The nanobody covered a largely helical surface on the C-terminal domain of glutathione S-transferase AN1595 from Emericella nidulans, where hydrophobic side chains lay among a few polar ones and loops extended the site. All structures and effects on binding described here were computed rather than measured, and may be mistaken.

Target sequence: SSLDFVQIIRWISFTNTDVVTRMASWVRPLIGYTPYSKEEVLKAQQQTTQAIGVFEDSLRDRKYLVGDRLTLADIMCVSLVSFGFAQIFDKEWREAFPYFSGWYMMVMHLPIMKAVVEEVPFVEEGLPNAPP

Starting nanobody: QVQLQESGGGLVQAGGSLRLSCAASGTTDSIDVMGWYRQAPGKERELVASILDDGTTNYADSVKGRFTISRDNAKNTVYLQMNSLKPEDTAVYYCAVAQEDSWSPLLFWVYWGQGTQVTVSS

This is the structural model for those sequences.
């Protein structure tokens, strides 16, 4: 429906603007790409965590982001957040986000995703908040 | 997929030198950041040195003046020259590279080597 289309675009836009930028601010100093500050990394971590809370709230009573079926919202958003699951959304962090993490694993293991993903990112221990 | 091949570790006396090398393969795109991490027994992994594709370097305070990082962009290879080695430099040293995603340019994929042991005896 046209309402579904609007919701799909909103999820993709939100993820690209709010989640991606926060994940970048979290990771870049930890790999030496930008100057390191413990306080700025903690701020980026907090802001990322707050943005993921939007996913967690919505996915508490939903299987998919929009409606009751797989849409481009799930496919695009799961691909973008996989960078987090590869590097910073570790076991301890995921304990606060069971619905988001469950949705991620469910979507990444669907047959359509398995055709393009050999190993699903799901890091045990993420990049430590420590100076380069 | 980026694959990393490390070499150059081993046993050395305090005051000695070692040179670590790490060659990256499996990509045609530029590698944005190359670096070395280390993990001593019972400690967290720490970044030792990093070098960007424009030559900008960063060093942990504990190695400044003793270690030098460099890279050969034509060979996609990063080097760590370790001089004046101390027993506290003993650790497994890991090569890591970061490559900006072509579709989401703020994000980086980080790839890790398997690690090479460096042991500095007193």
């Amino acid at each position: 429906s046209s309402l579904d289309f609007v919701q799909i675009i909103r999820w993709i836009s939100f993820t690209n603007t709010d989640v991606v930028t926060r994940m970048a601010s979290w990771v870049r100093p930890l790999i030496g790409y930008t100057p390191y500050s413990k306080e700025e990394v903690l701020k980026a971590q907090q802001q990322t965590t707050q943005a993921i809370g939007v996913f967690e709230d919505s996915l508490r009573d939903r299987k998919y982001l929009v409606g009751d079926r797989l849409t481009l919202a799930d496919i695009m958003c799961v691909s973008l957040v996989s960078f987090g699951f590869a590097q910073i959304f570790d076991k301890e962090w995921r304990e606060a986000f069971p619905y988001f993490s469950g949705w991620y694993m469910m979507v990444m293991h669907l047959p359509i995703m398995k055709a393009v993903v050999e190993e699903v990112p799901f890091v045990e221990e993420g990049l430590p908040n420590a100076p380069p | 997929q980026v694959q990393l091949q490390e070499s150059g570790g081993g046993l050395v006396q305090a005051g000695g030198s070692l040179r670590l090398s790490c060659a990256a393969s499996g990509t045609t795109d530029s590698i944005d950041v190359m670096g070395w991490y280390r993990q001593a027994p019972g400690k967290e992994r720490e970044l030792v040195a990093s070098i960007l594709d424009d030559g900008t370097t960063n060093y942990a305070d504990s190695v400044k003046g003793r270690f030098t990082i460099s890279r050969d962009n034509a060979k996609n290879t990063v080097y760590l020259q370790m001089n004046s080695l101390k027993p506290e430099d003993t650790a497994v040293y890991y090569c890591a590279v970061a490559q900006e995603d072509s579709w989401s340019p703020l994000l980086f994929w980080v790839y890790w080597g398997q690690g090479t042991q460096v042991t500095v005896s007193s």

Residues are numbered sequentially along each chain, without an antibody scheme. Initially, the binder's CDR3 loop lay against the target's Val20, Met23, Ala24, Arg28, Ile31, Phe83 and Gln87, among others. All three CDRs met the target's Tyr33, while the framework reached its Leu30 and Pro132. Each design was made from, and compared with, the best sequence so far, called the parent sequence.

## Design 1: Positions 98 and 105

A98Y + P105Q, both in CDR3, underperformed in silico. The binder's Ala98 had only grazed target Ile31, and its Pro105 had made no lasting contact. The variant could not be placed reliably, and neither change could be blamed individually.

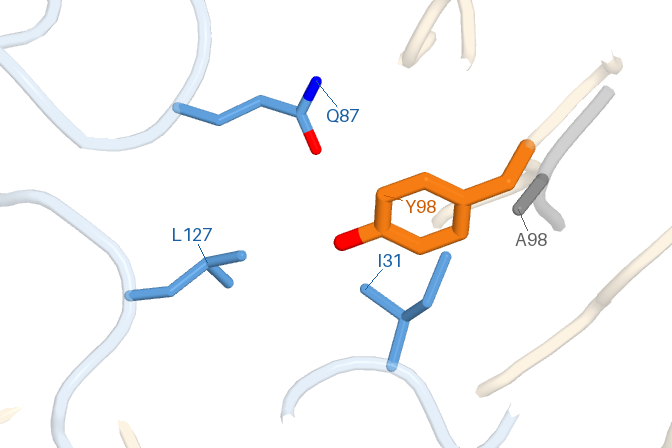
A98Y beside Ile31, Gln87 and Leu127, with the old side chain gray, the new one orange and target residues blue. Here and below, any dashes link polar atoms that lie close in one sampled model; some don't hold up in repeat predictions, and the text doesn't count them.

## Design 2: Position 52

L52E was predicted to weaken binding greatly. Leu52 in CDR2 had rested against the target's Tyr33, and no dependable complex emerged with glutamate. A carboxylate, being costly to strip of water, probably suited this aromatic neighbour poorly.

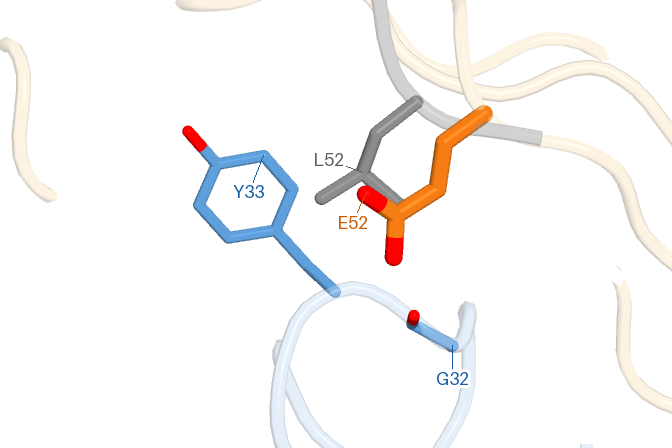
L52E near the target's Gly32 and Tyr33.

## Design 3: Position 100

E100R gave a predicted gain and entered the parent sequence. Glu100 in CDR3 had lacked a stable partner, whereas arginine hydrogen-bonded to the target's Tyr33. That bond apparently outweighed both the nearby positive charge of target Arg28 and a lost contact between binder Asn58 and target Pro132.

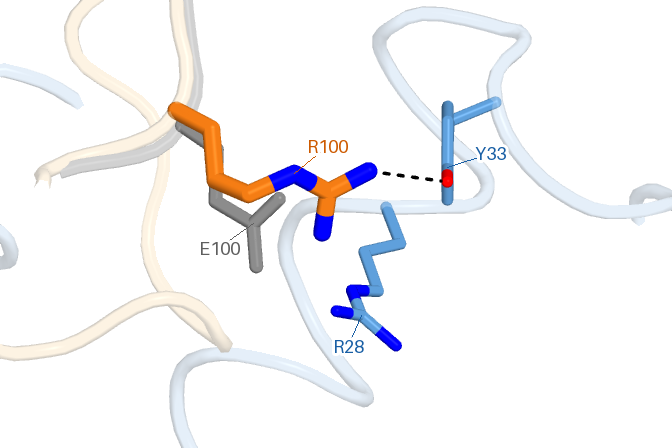
E100R with the target's Arg28 and Tyr33.

## Design 4: Positions 100 and 104

R100E + S104V was expected to hurt binding. Where the binder's Ser104 had merely brushed target Leu80, valine packed against both it and target Val20. However, the reversion removed the bond to target Tyr33, and binder Leu106 lost its contacts with target Val20 and Arg28. The new packing seemingly could not compensate.

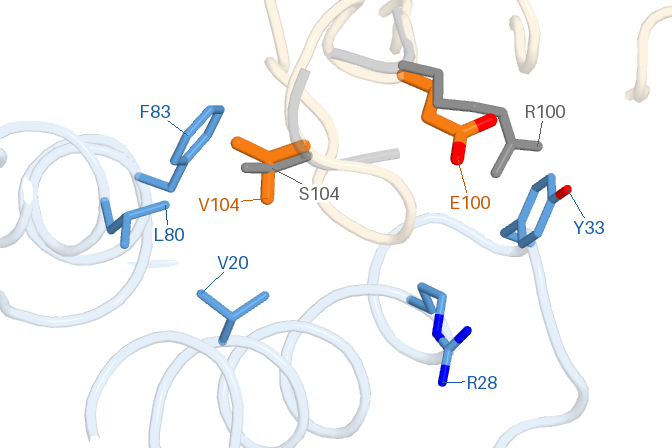
R100E + S104V among target residues Val20, Arg28, Tyr33, Leu80 and Phe83.

## Design 5: Position 106

L106W produced a predicted loss. Like leucine, tryptophan at this CDR3 position touched target Val20 and made a backbone hydrogen bond to target Arg28, and it also reached the target's Thr21 and Ala24. These broader contacts did not explain the decline.

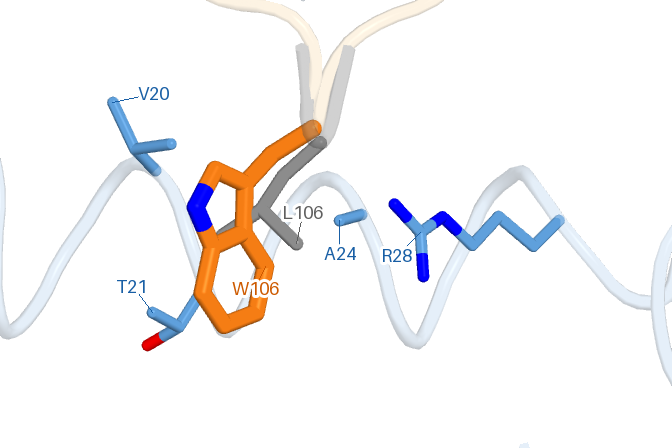
L106W alongside the target's Val20, Thr21, Ala24 and Arg28.

## Design 6: Position 109

W109G left predicted binding about the same and was not retained. The binder's Trp109 had covered the target's Phe83, Ala86 and Pro121, while glycine hardly met the surface. Binder Asn58 regained target Pro132, and binder Leu107 lost target Ala24. Despite its size, the indole appeared to bring little net benefit.

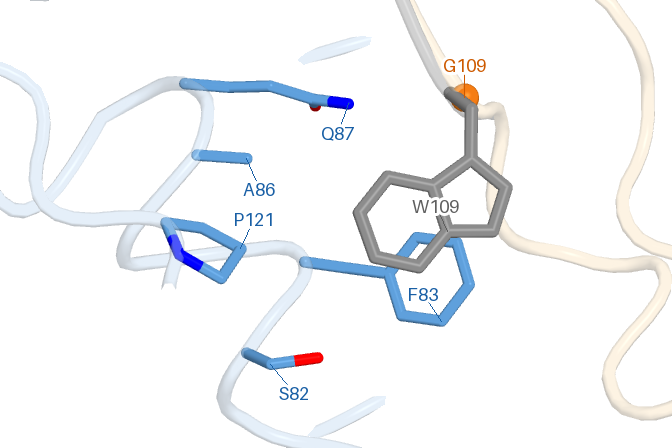
W109G near the target's Phe83, Ala86, Gln87 and Pro121.

## Design 7: Position 107

L107F was about neutral in silico, so the parent sequence stood. Phenylalanine kept this CDR3 position against the target's Val20, Met23 and Phe83, though not Ala24, suggesting that the hydrophobic patch could accept a ring. The binder's Tyr37, Asn58 and Ser104 gained contacts, perhaps balancing losses at its Leu106 and Phe108.

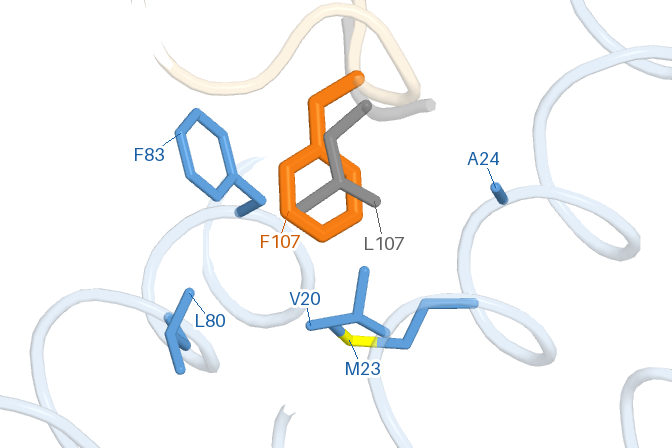
L107F with the target's Val20, Met23, Ala24 and Phe83.

## Design 8: Positions 108 and 109

F108D + W109L brought a large predicted loss. The binder's Phe108 had packed against the target's Arg28, Ile31 and Tyr33, with its backbone bonded to target Gln87. Replacing that ring with a small, charged group was plausibly costly, but the modelled complex was unreliable and the simultaneous change at 109 could have contributed.

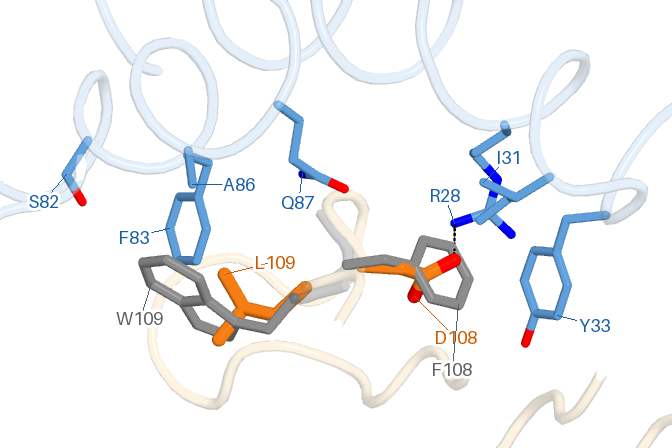
F108D + W109L among target residues Arg28, Ile31, Tyr33, Phe83 and Gln87.

## Design 9: Position 109

W109F underperformed severely in silico. Tryptophan had lain over the target's Phe83, Ala86 and Pro121, but the phenylalanine variant found no convincing placement. Since glycine had been tolerated here, losing the tryptophan contacts could not account for the result.

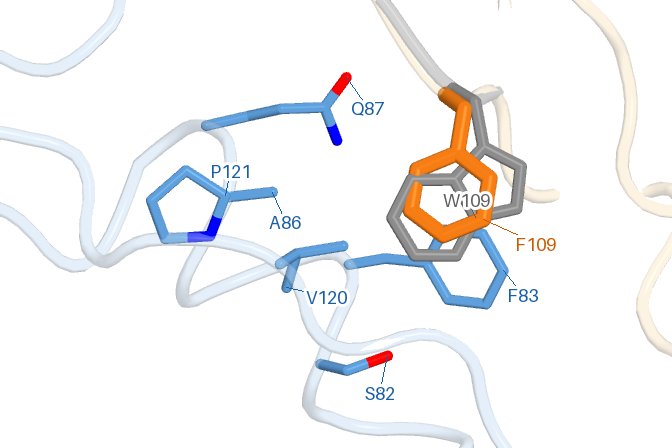
W109F beside the target's Phe83, Ala86, Val120 and Pro121.

## Design 10: Position 100

R100V was predicted to weaken binding. Valine, short and nonpolar, could not replace arginine's hydrogen bond to target Tyr33 and made no persistent contact. Arginine's advantage therefore seemed to involve its own interaction, beyond simply removing the original negative charge.

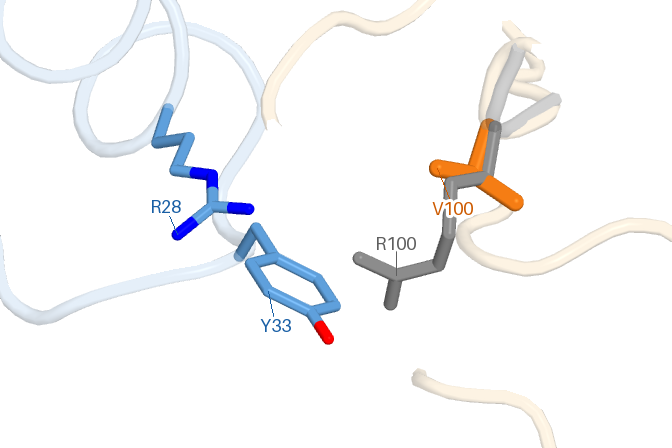
R100V near the target's Arg28 and Tyr33.

## Design 11: Positions 107 and 109

L107F + W109T made little difference to predicted binding and was set aside. The binder's Phe107 again met the target's Val20, Met23 and Phe83, while its Thr109 only skimmed target Gln87. Contacts elsewhere were both gained and lost, much as with L107F alone, and a small residue at 109 again appeared acceptable.

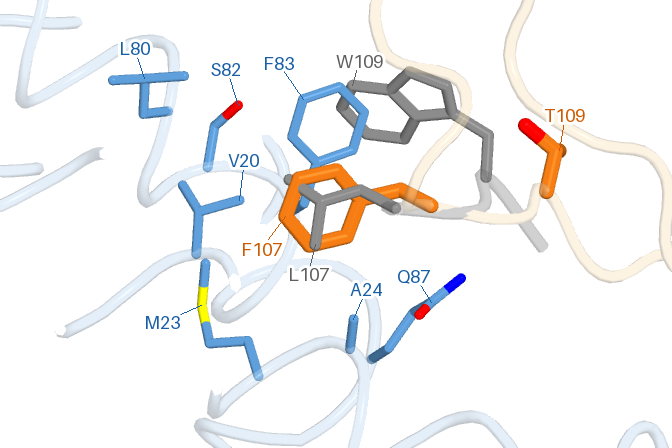
L107F + W109T with the target's Val20, Met23, Phe83 and Gln87.

## Design 12: Positions 105 and 109

A predicted loss followed P105E + W109M. The binder's Glu105, like the proline before it, scarcely reached target Arg28, so the opposite charges formed no evident salt bridge. Its Met109 kept the target's Phe83 and Ala86 but lost Pro121. The two effects could not be separated.

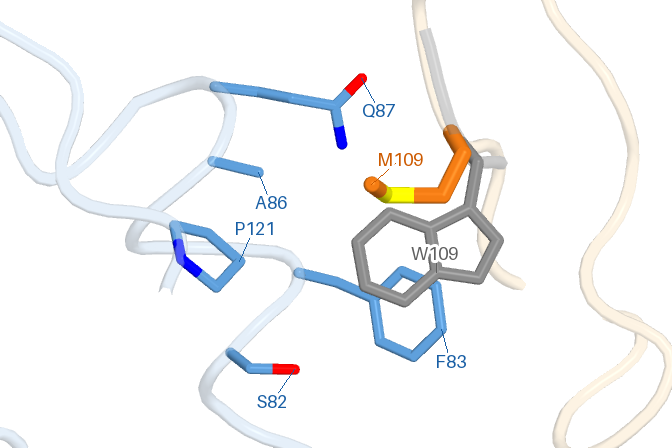
W109M alongside the target's Phe83, Ala86 and Pro121.

## Design 13: Positions 109 and 110

W109S + V110I outperformed the parent sequence in silico, and both changes were carried forward. Serine only brushed the target's Phe83 and Gln87, while isoleucine, like valine, packed against that glutamine. Binder Asn58 regained target Pro132 and binder Leu107 lost target Ala24, just as with the neutral W109G. Isoleucine's extra carbon may have improved the fit, but neither change was tested alone.

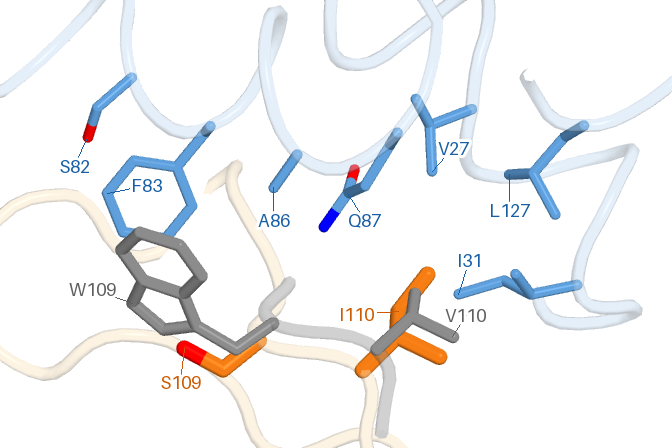
W109S + V110I among target residues Val27, Ile31, Phe83, Gln87 and Leu127.

## Design 14: Positions 52 and 107

L52I + L107I was expected to hurt binding substantially. The binder's Ile52 still met target Tyr33, but its Ile107 traded the target's Val20 and Met23 for Ala24, keeping Phe83. Binder Leu106 also lost target Thr21. Isoleucine branches closer to the backbone than leucine, so shape probably mattered at one or both sites.

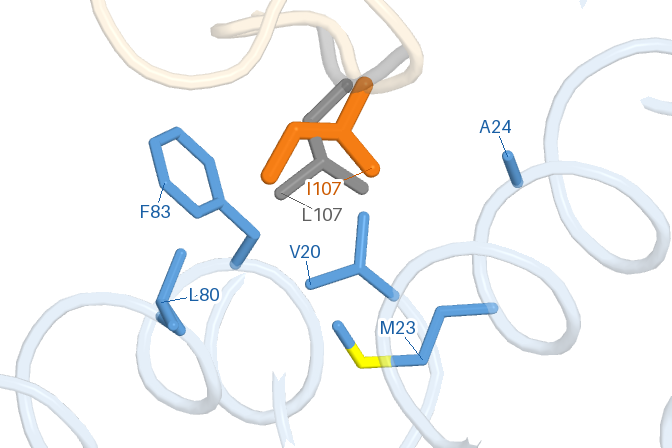
L107I beside the target's Val20, Met23, Ala24 and Phe83.

## Design 15: Position 110

I110H was predicted to weaken binding sharply. Histidine lay against the target's Ile31 instead of Gln87. Contacts also shifted in CDR2 and the framework, where binder Trp112 parted from target Leu127. A polar ring in place of an aliphatic side chain may have disturbed the seating of the whole nanobody.

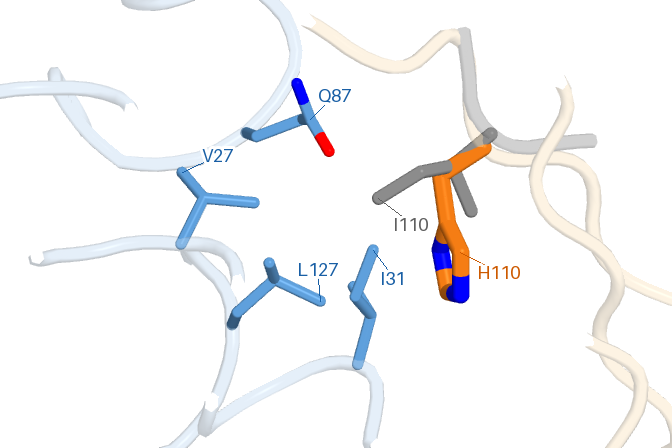
I110H with the target's Val27, Ile31, Gln87 and Leu127.

## Design 16: Positions 50 and 106

S50T + L106E was predicted to strengthen binding, and the pair joined the parent sequence. Thr50 in CDR2, like serine, made only glancing contact with the target's Ile31 and Gly32. The binder's Glu106 kept leucine's packing against target Val20 and hydrogen-bonded to target Thr21, whose hydroxyl can suit a carboxylate. The binder's Tyr37 and Ile110 also gained target Pro128 and Leu127, respectively. The new bond was a plausible contributor, although neither change was isolated.

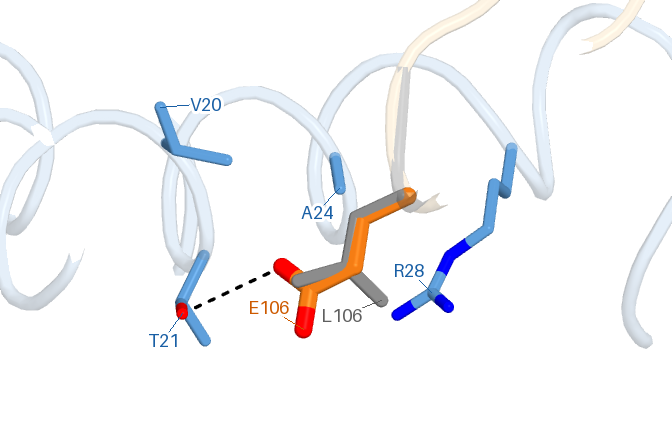
L106E near the target's Val20, Thr21, Ala24 and Arg28.

## Design 17: Position 98

A98L led to a large predicted loss. Leucine packed against target Ile31, which alanine had hardly reached, but the binder's Tyr37, Arg45 and Ile110 lost their respective contacts with the target's Pro128, Gly126 and Leu127. The added bulk may have pushed the nanobody away from that loop.

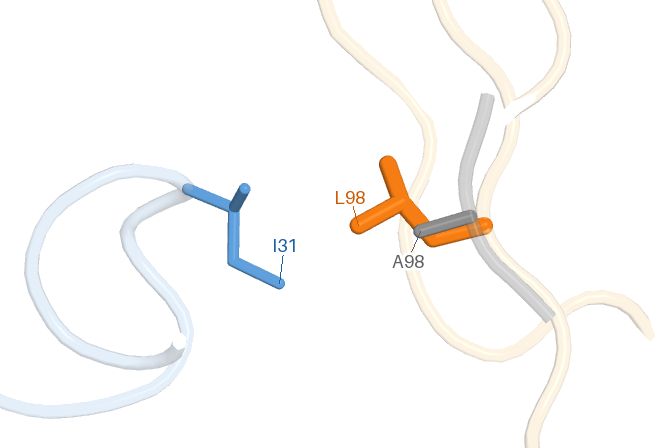
A98L beside the target's Ile31.

## What the target favored

Design 16 was the best overall and far outperformed the starting nanobody in silico, with a confidently modelled interface. It carried S50T + E100R + L106E + W109S + V110I.

Final nanobody: QVQLQESGGGLVQAGGSLRLSCAASGTTDSIDVMGWYRQAPGKERELVATILDDGTTNYADSVKGRFTISRDNAKNTVYLQMNSLKPEDTAVYYCAVAQRDSWSPELFSIYWGQGTQVTVSS

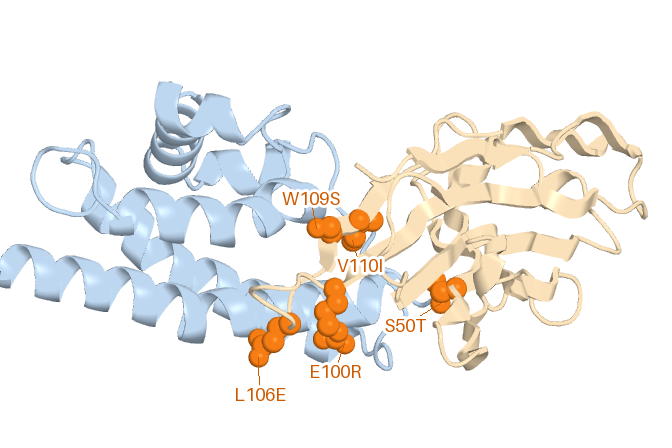
The final complex, with the target pale blue, the binder pale orange and side chains differing from the start as orange spheres.

The predictions favored a hydrophobic CDR3 core. This meant leucine or phenylalanine at binder position 107 against the target's Val20, Met23 and Phe83, the original phenylalanine at 108 against its Arg28, Ile31 and Tyr33, and an aliphatic residue at 110 against its Gln87 and Leu127. Around this core, the binder's Arg100 and Glu106 hydrogen-bonded to target Tyr33 and Thr21, although the glutamate was tested only together with Thr50. Binder Val33 and Leu52 gave target Tyr33 nonpolar partners, and framework residues Tyr37, Arg45, Leu47 and Trp112 held the target loop from Glu125 to Pro132.

Binder position 98 was best left small, and 109 accepted small residues despite their sparse contacts. The predictions disfavored glutamate at 52, valine at 100, tryptophan at 106, phenylalanine at 109, histidine at 110, and paired isoleucines at 52 and 107. Extra local packing was a poor guide to predicted binding, particularly when it came with the loss of contacts elsewhere.